Client: My target, an ASCH domain-containing protein from Methylobacterium, has a tryptophan in a loop at the binding site. The target sequence is: MVAYSFKKQFAAPILSGTKAQTIRAERAGKGRHARPGEHVQLYTGMRTKHCRRIGEAPCIAVERVRIILPARRQPPSIVVNTLEGAFVRGATWGVTLDEFARQDGFRDFDEMVAFWRENHPGQDVFSGVLIRWKPLAPADPLDIAGAAP

My starting design, a 92-residue minibinder, is: GEYIVYKNDDPDLISVAIEQISDNTFDITLYKVSGKAVVKIKNEKGKLLAKKTVDADDSVTLTFTFDDPKSKKYSLSIFAQGQLYLLPFEKQ

The predicted pose of the binder on its target:
Amino acid sequence: MVAYSFKKQFAAPILSGTKAQTIRAERAGKGRHARPGEHVQLYTGMRTKHCRRIGEAPCIAVERVRIILPARRQPPSIVVNTLEGAFVRGATWGVTLDEFARQDGFRDFDEMVAFWRENHPGQDVFSGVLIRWKPLAPADPLDIAGAAP
Amino acid sequence: GEYIVYKNDDPDLISVAIEQISDNTFDITLYKVSGKAVVKIKNEKGKLLAKKTVDADDSVTLTFTFDDPKSKKYSLSIFAQGQLYLLPFEKQ
């Protein structure tokens, strides 16, 4: 099992299943990233006294990803390195950029780009790991109390 | 027409040029690409407007014509060399 921490704004999209992926730096945190078939544990405020569990789900894909945010007049783009059709056979192949961004918990791709530019100023290319899990279905209300928007 | 370039300096990444020929016709050129490439265009509502599969030897130019008069924003998806590229473009 591998645990991931999220900003509080992402708890509701994770619980509703609209967010079913995260993009992390290579070698993020101590240890390793999840592997397909392994469960991911999803938290807000991990390593704080305000730590809250969002849920748990099986990992379905782990891919390398580049977010390309050039300073020049070239538009932003996404590149995902897939393992032999895993990403192509999954939900992501055939999505729009706005659908990709919604799966990461943003309203649309423009919001995702603004978030990445703010958090990685001066970085034209972010190279990382895309971790995708089976979308959480609405769970027992007692298990998700206080995580809703 | 209008011309957009996605230039990638990384030698392992393809580069892409998108040229609008007319209101509904686009030329898409892939560079540094070998082997099979699957190219898709979707509108912002996720409707698949066009798909082509080609074999390339270093480069290829594809012409796409589609009838989508109400959309301005599109997503170009390219699967080539084990990589999925997601590239926005707009009709002018």

Consultant: That tryptophan is W93. Binder strand 8 pairs with the target backbone at I78 and V80, while binder K40, F79 and L84 gather around W93. All structures and binding outcomes here are computed, not measured.

Client: How does L13→A + K73→I bind compared with the start?

Consultant: Far more weakly, by prediction. Binder loop residue L13 rests on target R66, and K73 on strand 7 grazes target D110. The variant has no reliable placement, and neither swap can be blamed alone. The start remains the running best.

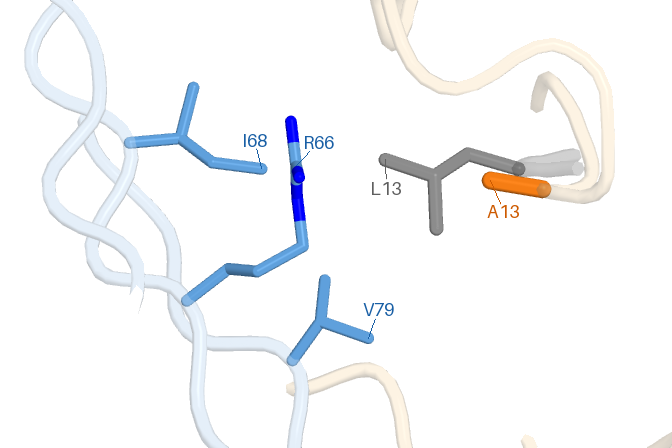
L13→A near target R66, I68 and V79, with the old side chain gray, the new one orange and target residues blue. The close-ups each come from a single predicted structure, whose polar contacts are dashed; the text goes by what most predictions agree on, which may be fewer bonds.

Client: Any binding penalty from F79→M?

Consultant: None predicted, and no bonus either. On strand 7, F79 touches target T82, V88 and W93. Methionine keeps only T82, so the ring's other contacts seem dispensable. F79 stays.

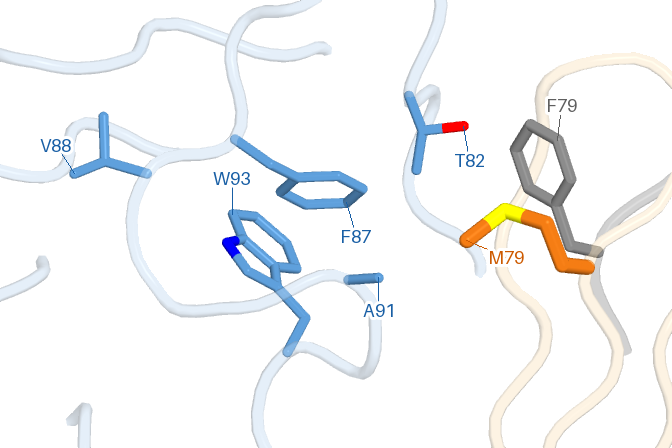
F79→M near target T82, V88 and W93.

Client: Is K7→Q + L87→F a better binder than the running best?

Consultant: No, it is predicted to be poorer. Loop position 7 keeps its backbone hydrogen bond to target Q74. On strand 8, phenylalanine leans on target S77, which leucine only brushes. These contacts don't explain the loss.

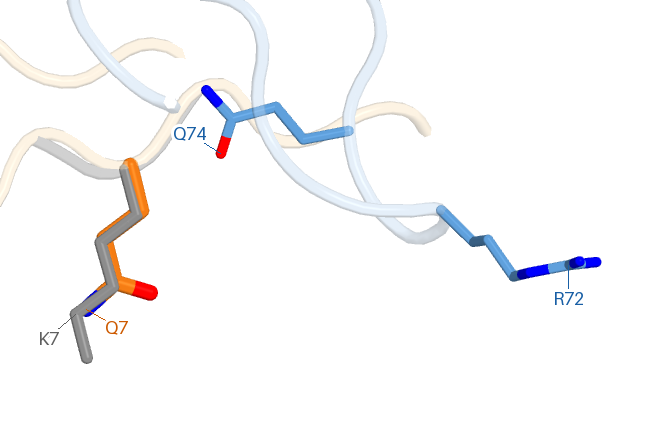
K7→Q near target R72 and Q74.

Client: After K7→L + Q83→M, how well does it bind?

Consultant: Better than before, by prediction, so both swaps enter the running best. L7 keeps the backbone bond to target Q74. Position 83 on strand 8 trades a hydrogen bond with target N81 for packing against target V79. That nonpolar match may help, but this step doesn't isolate it.

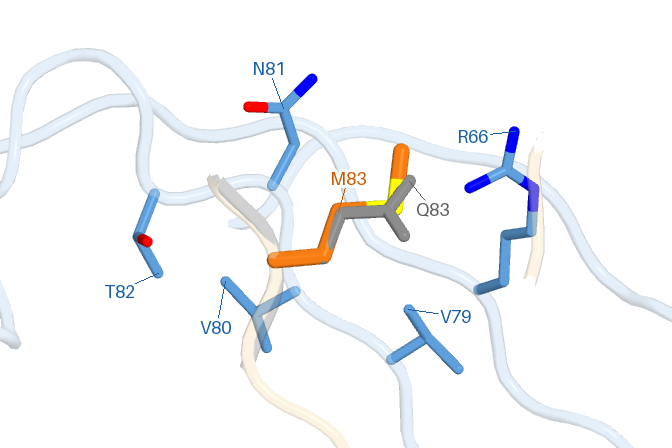
Q83→M near target V79 and N81.

Client: Is G82→K + L84→W stronger or weaker than the running best?

Consultant: Neither; predicted binding is equivalent, and the pair is left behind. Both positions keep their backbone pairing, and the loop lysine reaches target L83. On strand 8, tryptophan adds target V80, T92, V95 and F100 to leucine's W93 contact and bonds to W93's backbone. More contact need not mean a better design, though the swaps could be offsetting each other.

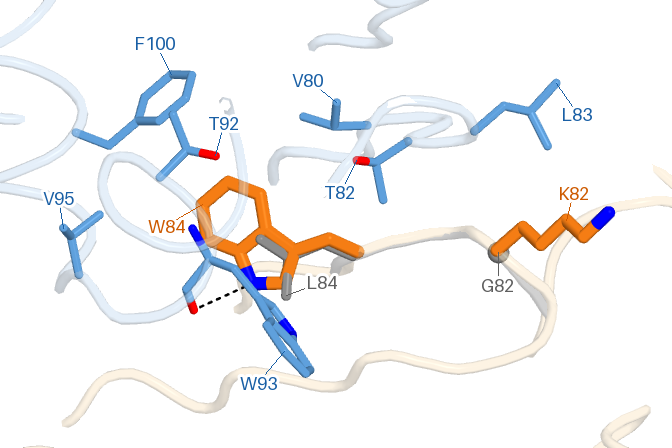
G82→K + L84→W near target L83, T92, W93 and F100.

Client: Describe how Y85→F + L86→I binds compared with the running best.

Consultant: Far more weakly, as modelled. On strand 8, either ring at 85 meets target V79. L86 nestles against target I78, L97 and F100, whereas isoleucine misses F100. Branching nearer the backbone may fit badly, although losing tyrosine's hydroxyl could also matter.

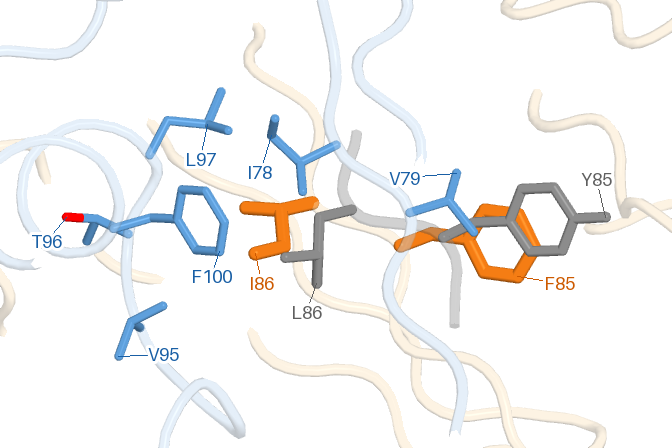
Y85→F + L86→I near target I78, V79, L97 and F100.

Client: Any penalty from L86→Y alone?

Consultant: Yes, a large predicted one. Tyrosine keeps leucine's partners, adds target V95 and hydrogen-bonds to the backbone of target T92, so lost contacts are no explanation. Perhaps this nonpolar pocket accommodates a larger, polar-tipped ring poorly.

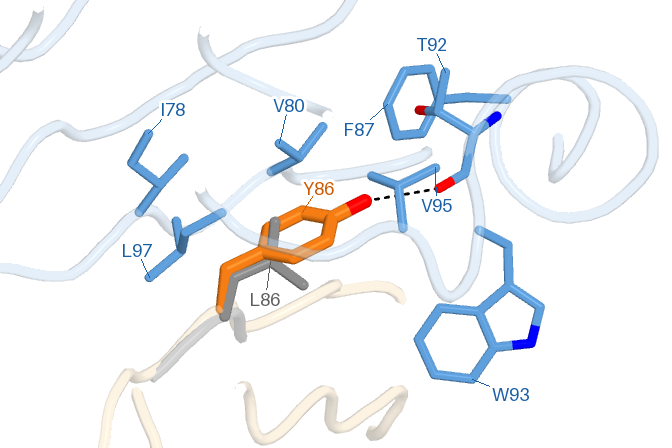
L86→Y near target I78, T92, V95 and L97.

Client: Is L86→R better than the running best?

Consultant: No, it is expected to be far poorer. No trustworthy bound arrangement emerges. Putting a charge where leucine meets target I78, L97 and F100 would presumably be costly.

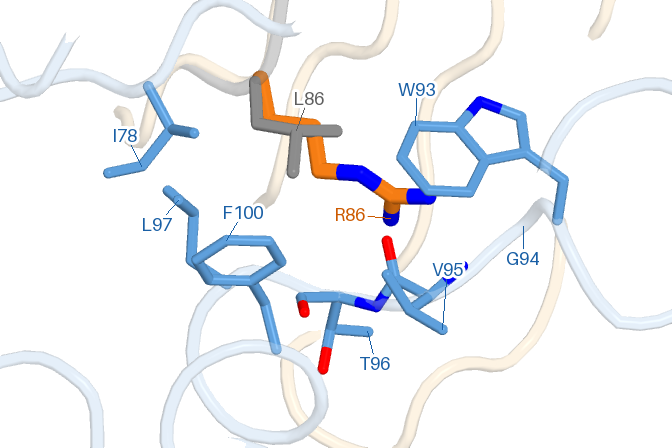
L86→R laid onto the earlier design's pose, near target I78, L97 and F100.

Client: How well does it bind after D10→Y?

Consultant: The prediction is better than before, and Y10 joins the running best. This loop position gives up a salt bridge to target R66 and lays its ring on target I68 and V125. Binder D12 takes over the bridge, L7 reaches target I68 and L13 reaches target V79, while binder I4, Y6 and M83 lose some packing. Covering a nonpolar patch while R66 stays paired plausibly explains the gain.

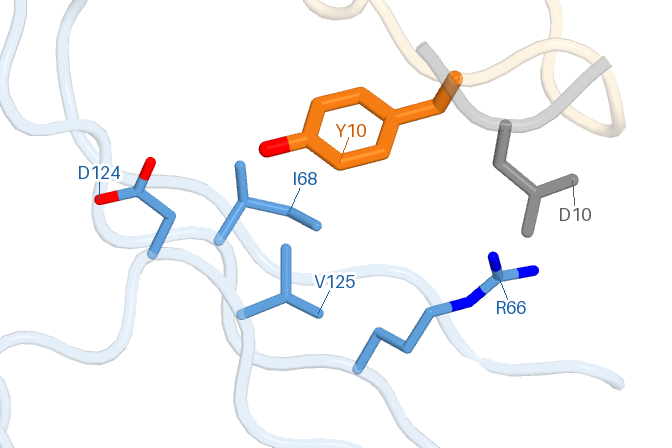
D10→Y near target R66, I68 and V125.

Client: Which describes L13→N, stronger or weaker?

Consultant: Much weaker, in the prediction. Leucine lies against target R66 and V79; asparagine finds no lasting partner. Contacts also shift along binder strand 1, and L7 lets go of target I68 and Q74. Leucine's nonpolar bulk seems to anchor this loop.

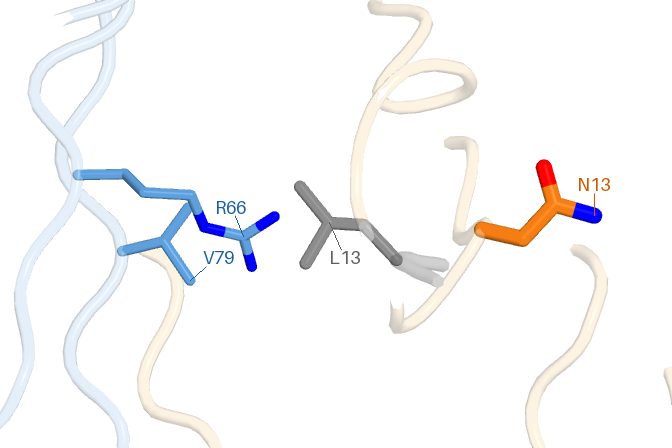
L13→N near target R66 and V79.

Client: How does L86→P compare with the running best?

Consultant: Its computed binding is far weaker, with no dependable placement. Besides filling its pocket, L86 pairs with the backbone of target I78. Proline lacks an amide hydrogen and suits strands poorly, so it probably disrupts both roles.

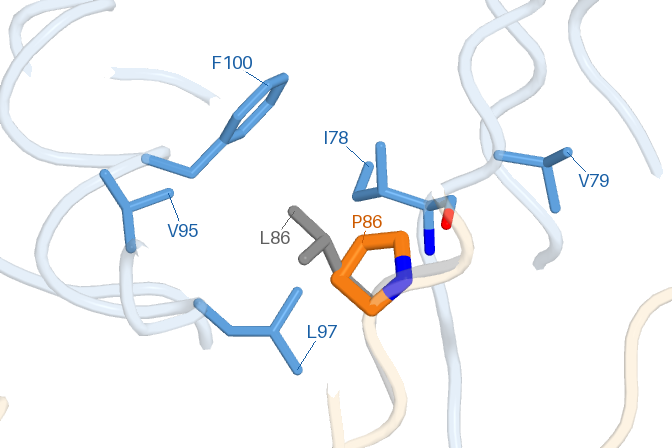
L86→P laid onto the earlier design's pose, near target I78, L97 and F100.

Client: Does V5→A carry a penalty?

Consultant: Neither penalty nor bonus is predicted, so V5 stays. On strand 1, valine skims target Q74, and alanine skims target Q74 and P75. The position looks peripheral.

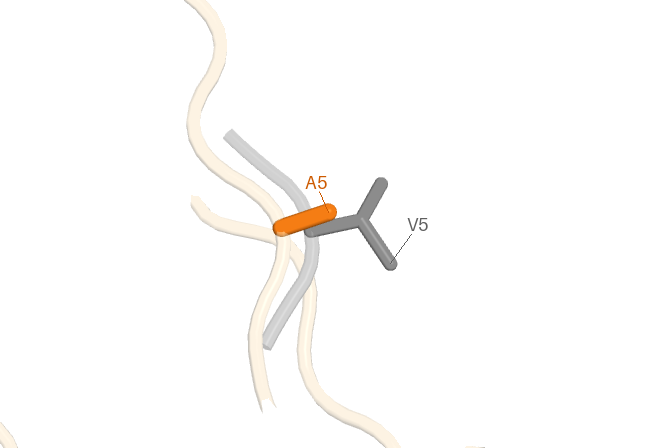
V5→A, with no target residue close enough to draw.

Client: Is Y10→W + P88→I the better binder?

Consultant: No, it is modelled as poorer. W10 still covers target I68 and V125, but isoleucine on strand 8 keeps only target L97, losing proline's contact with target P75. Binder L7 and S75 also lose hydrogen bonds to the target. Either swap could be unsettling the fit.

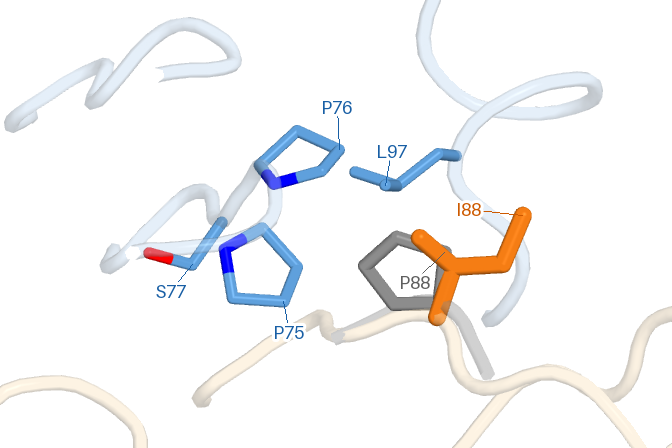
P88→I near target P75, P76, S77 and L97.

Client: After Q81→W, how well does it bind?

Consultant: Less well than before, by prediction. Neither residue at this loop position holds a contact with the target, so the interface offers no clear reason.

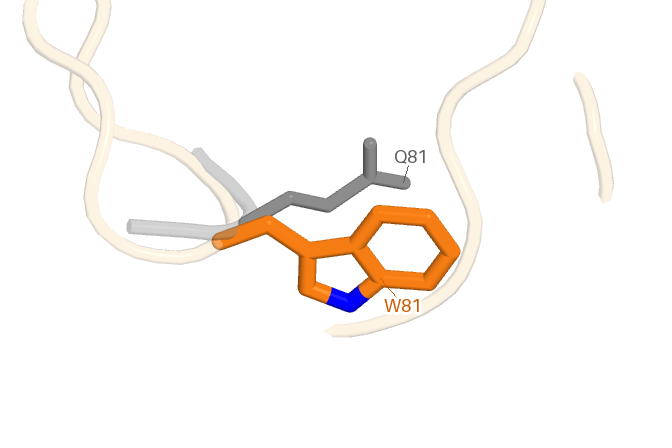
Q81→W, with no target residue near enough to show.

Client: Is L7→P + Y10→D stronger or weaker?

Consultant: Weaker, as computed. Proline touches target Q74 but loses the backbone bond to it, along with the packing on target I68. D10 reclaims target R66 from binder D12 and abandons target I68 and V125. Undoing the earlier tyrosine gain probably contributes, and proline may too.

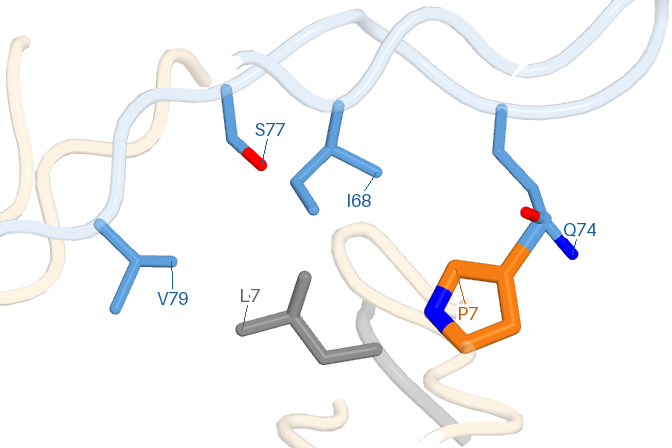
L7→P near target I68 and Q74.

Client: Describe how Y85→Q binds relative to the running best.

Consultant: It is predicted to bind more weakly. Glutamine still touches target V79, but binder L7 leaves target I68 and binder G82 loses a hydrogen bond to target T82. A ring may cover V79 better and steady the surrounding interface.

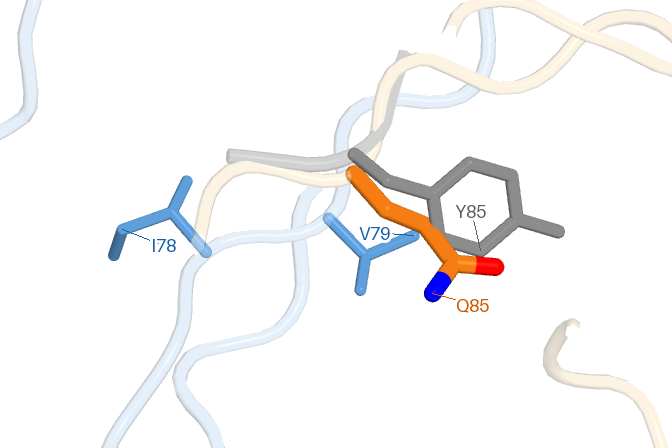
Y85→Q near target I78 and V79.

Client: Any penalty from D23→E + S75→T?

Consultant: None; the prediction is a bonus, and both swaps are kept. On strand 7, threonine preserves serine's contact with target T96 and its bond to the backbone of target L97, and also packs against L97. Binder K73 gains a salt bridge to target D98, and P88 adds target P76 and S77. Loop position 23 has no stable contact either way, so threonine's extra methyl is the likelier cause, though the step doesn't separate them.

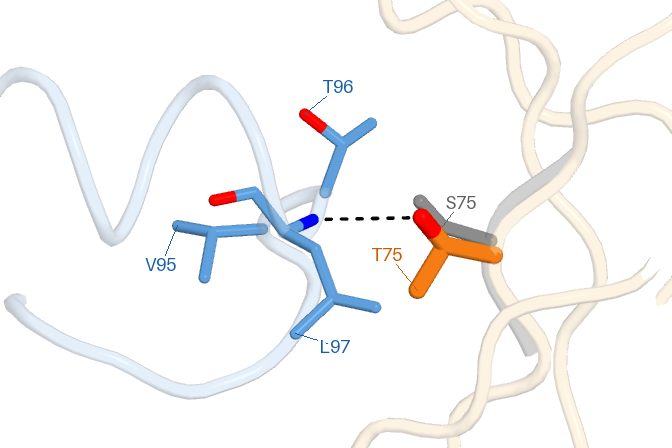
S75→T near target V95, T96 and L97.

Client: Which design is best overall?

Consultant: The one carrying K7→L + D10→Y + D23→E + S75→T + Q83→M, predicted to bind far better than the start, with a confidently modelled interface: GEYIVYLNDYPDLISVAIEQISENTFDITLYKVSGKAVVKIKNEKGKLLAKKTVDADDSVTLTFTFDDPKSKKYTLSIFAQGMLYLLPFEKQ

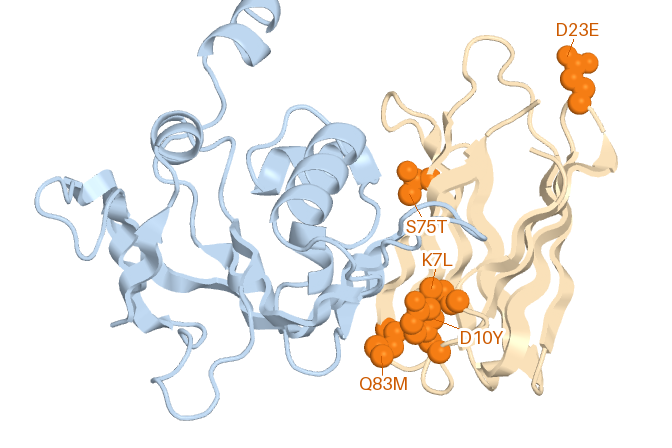
The final complex, with the target pale blue, the binder pale orange and side chains that differ from the start as orange spheres.

Client: What does this target want from a binder?

Consultant: The predictions favor backbone pairing from binder positions 82, 84 and 86 to target T82, V80 and I78. They favor leucine at 86, against target I78, L97 and F100, and tyrosine at 85, over target V79. In the binder's loop, they favor tyrosine at 10 on target I68 and V125, and leucine at 13 on target R66 and V79, with D12 supplying the salt bridge. Binder L7, M83 and T75 are supported only as parts of paired swaps.

They argue against tyrosine, arginine or proline at binder 86, polar amides at 13 or 85, and tryptophan at 81. Binder positions 5 and 79 tolerate the smaller nonpolar residues tried, and extra bulk around target W93 shows no predicted advantage.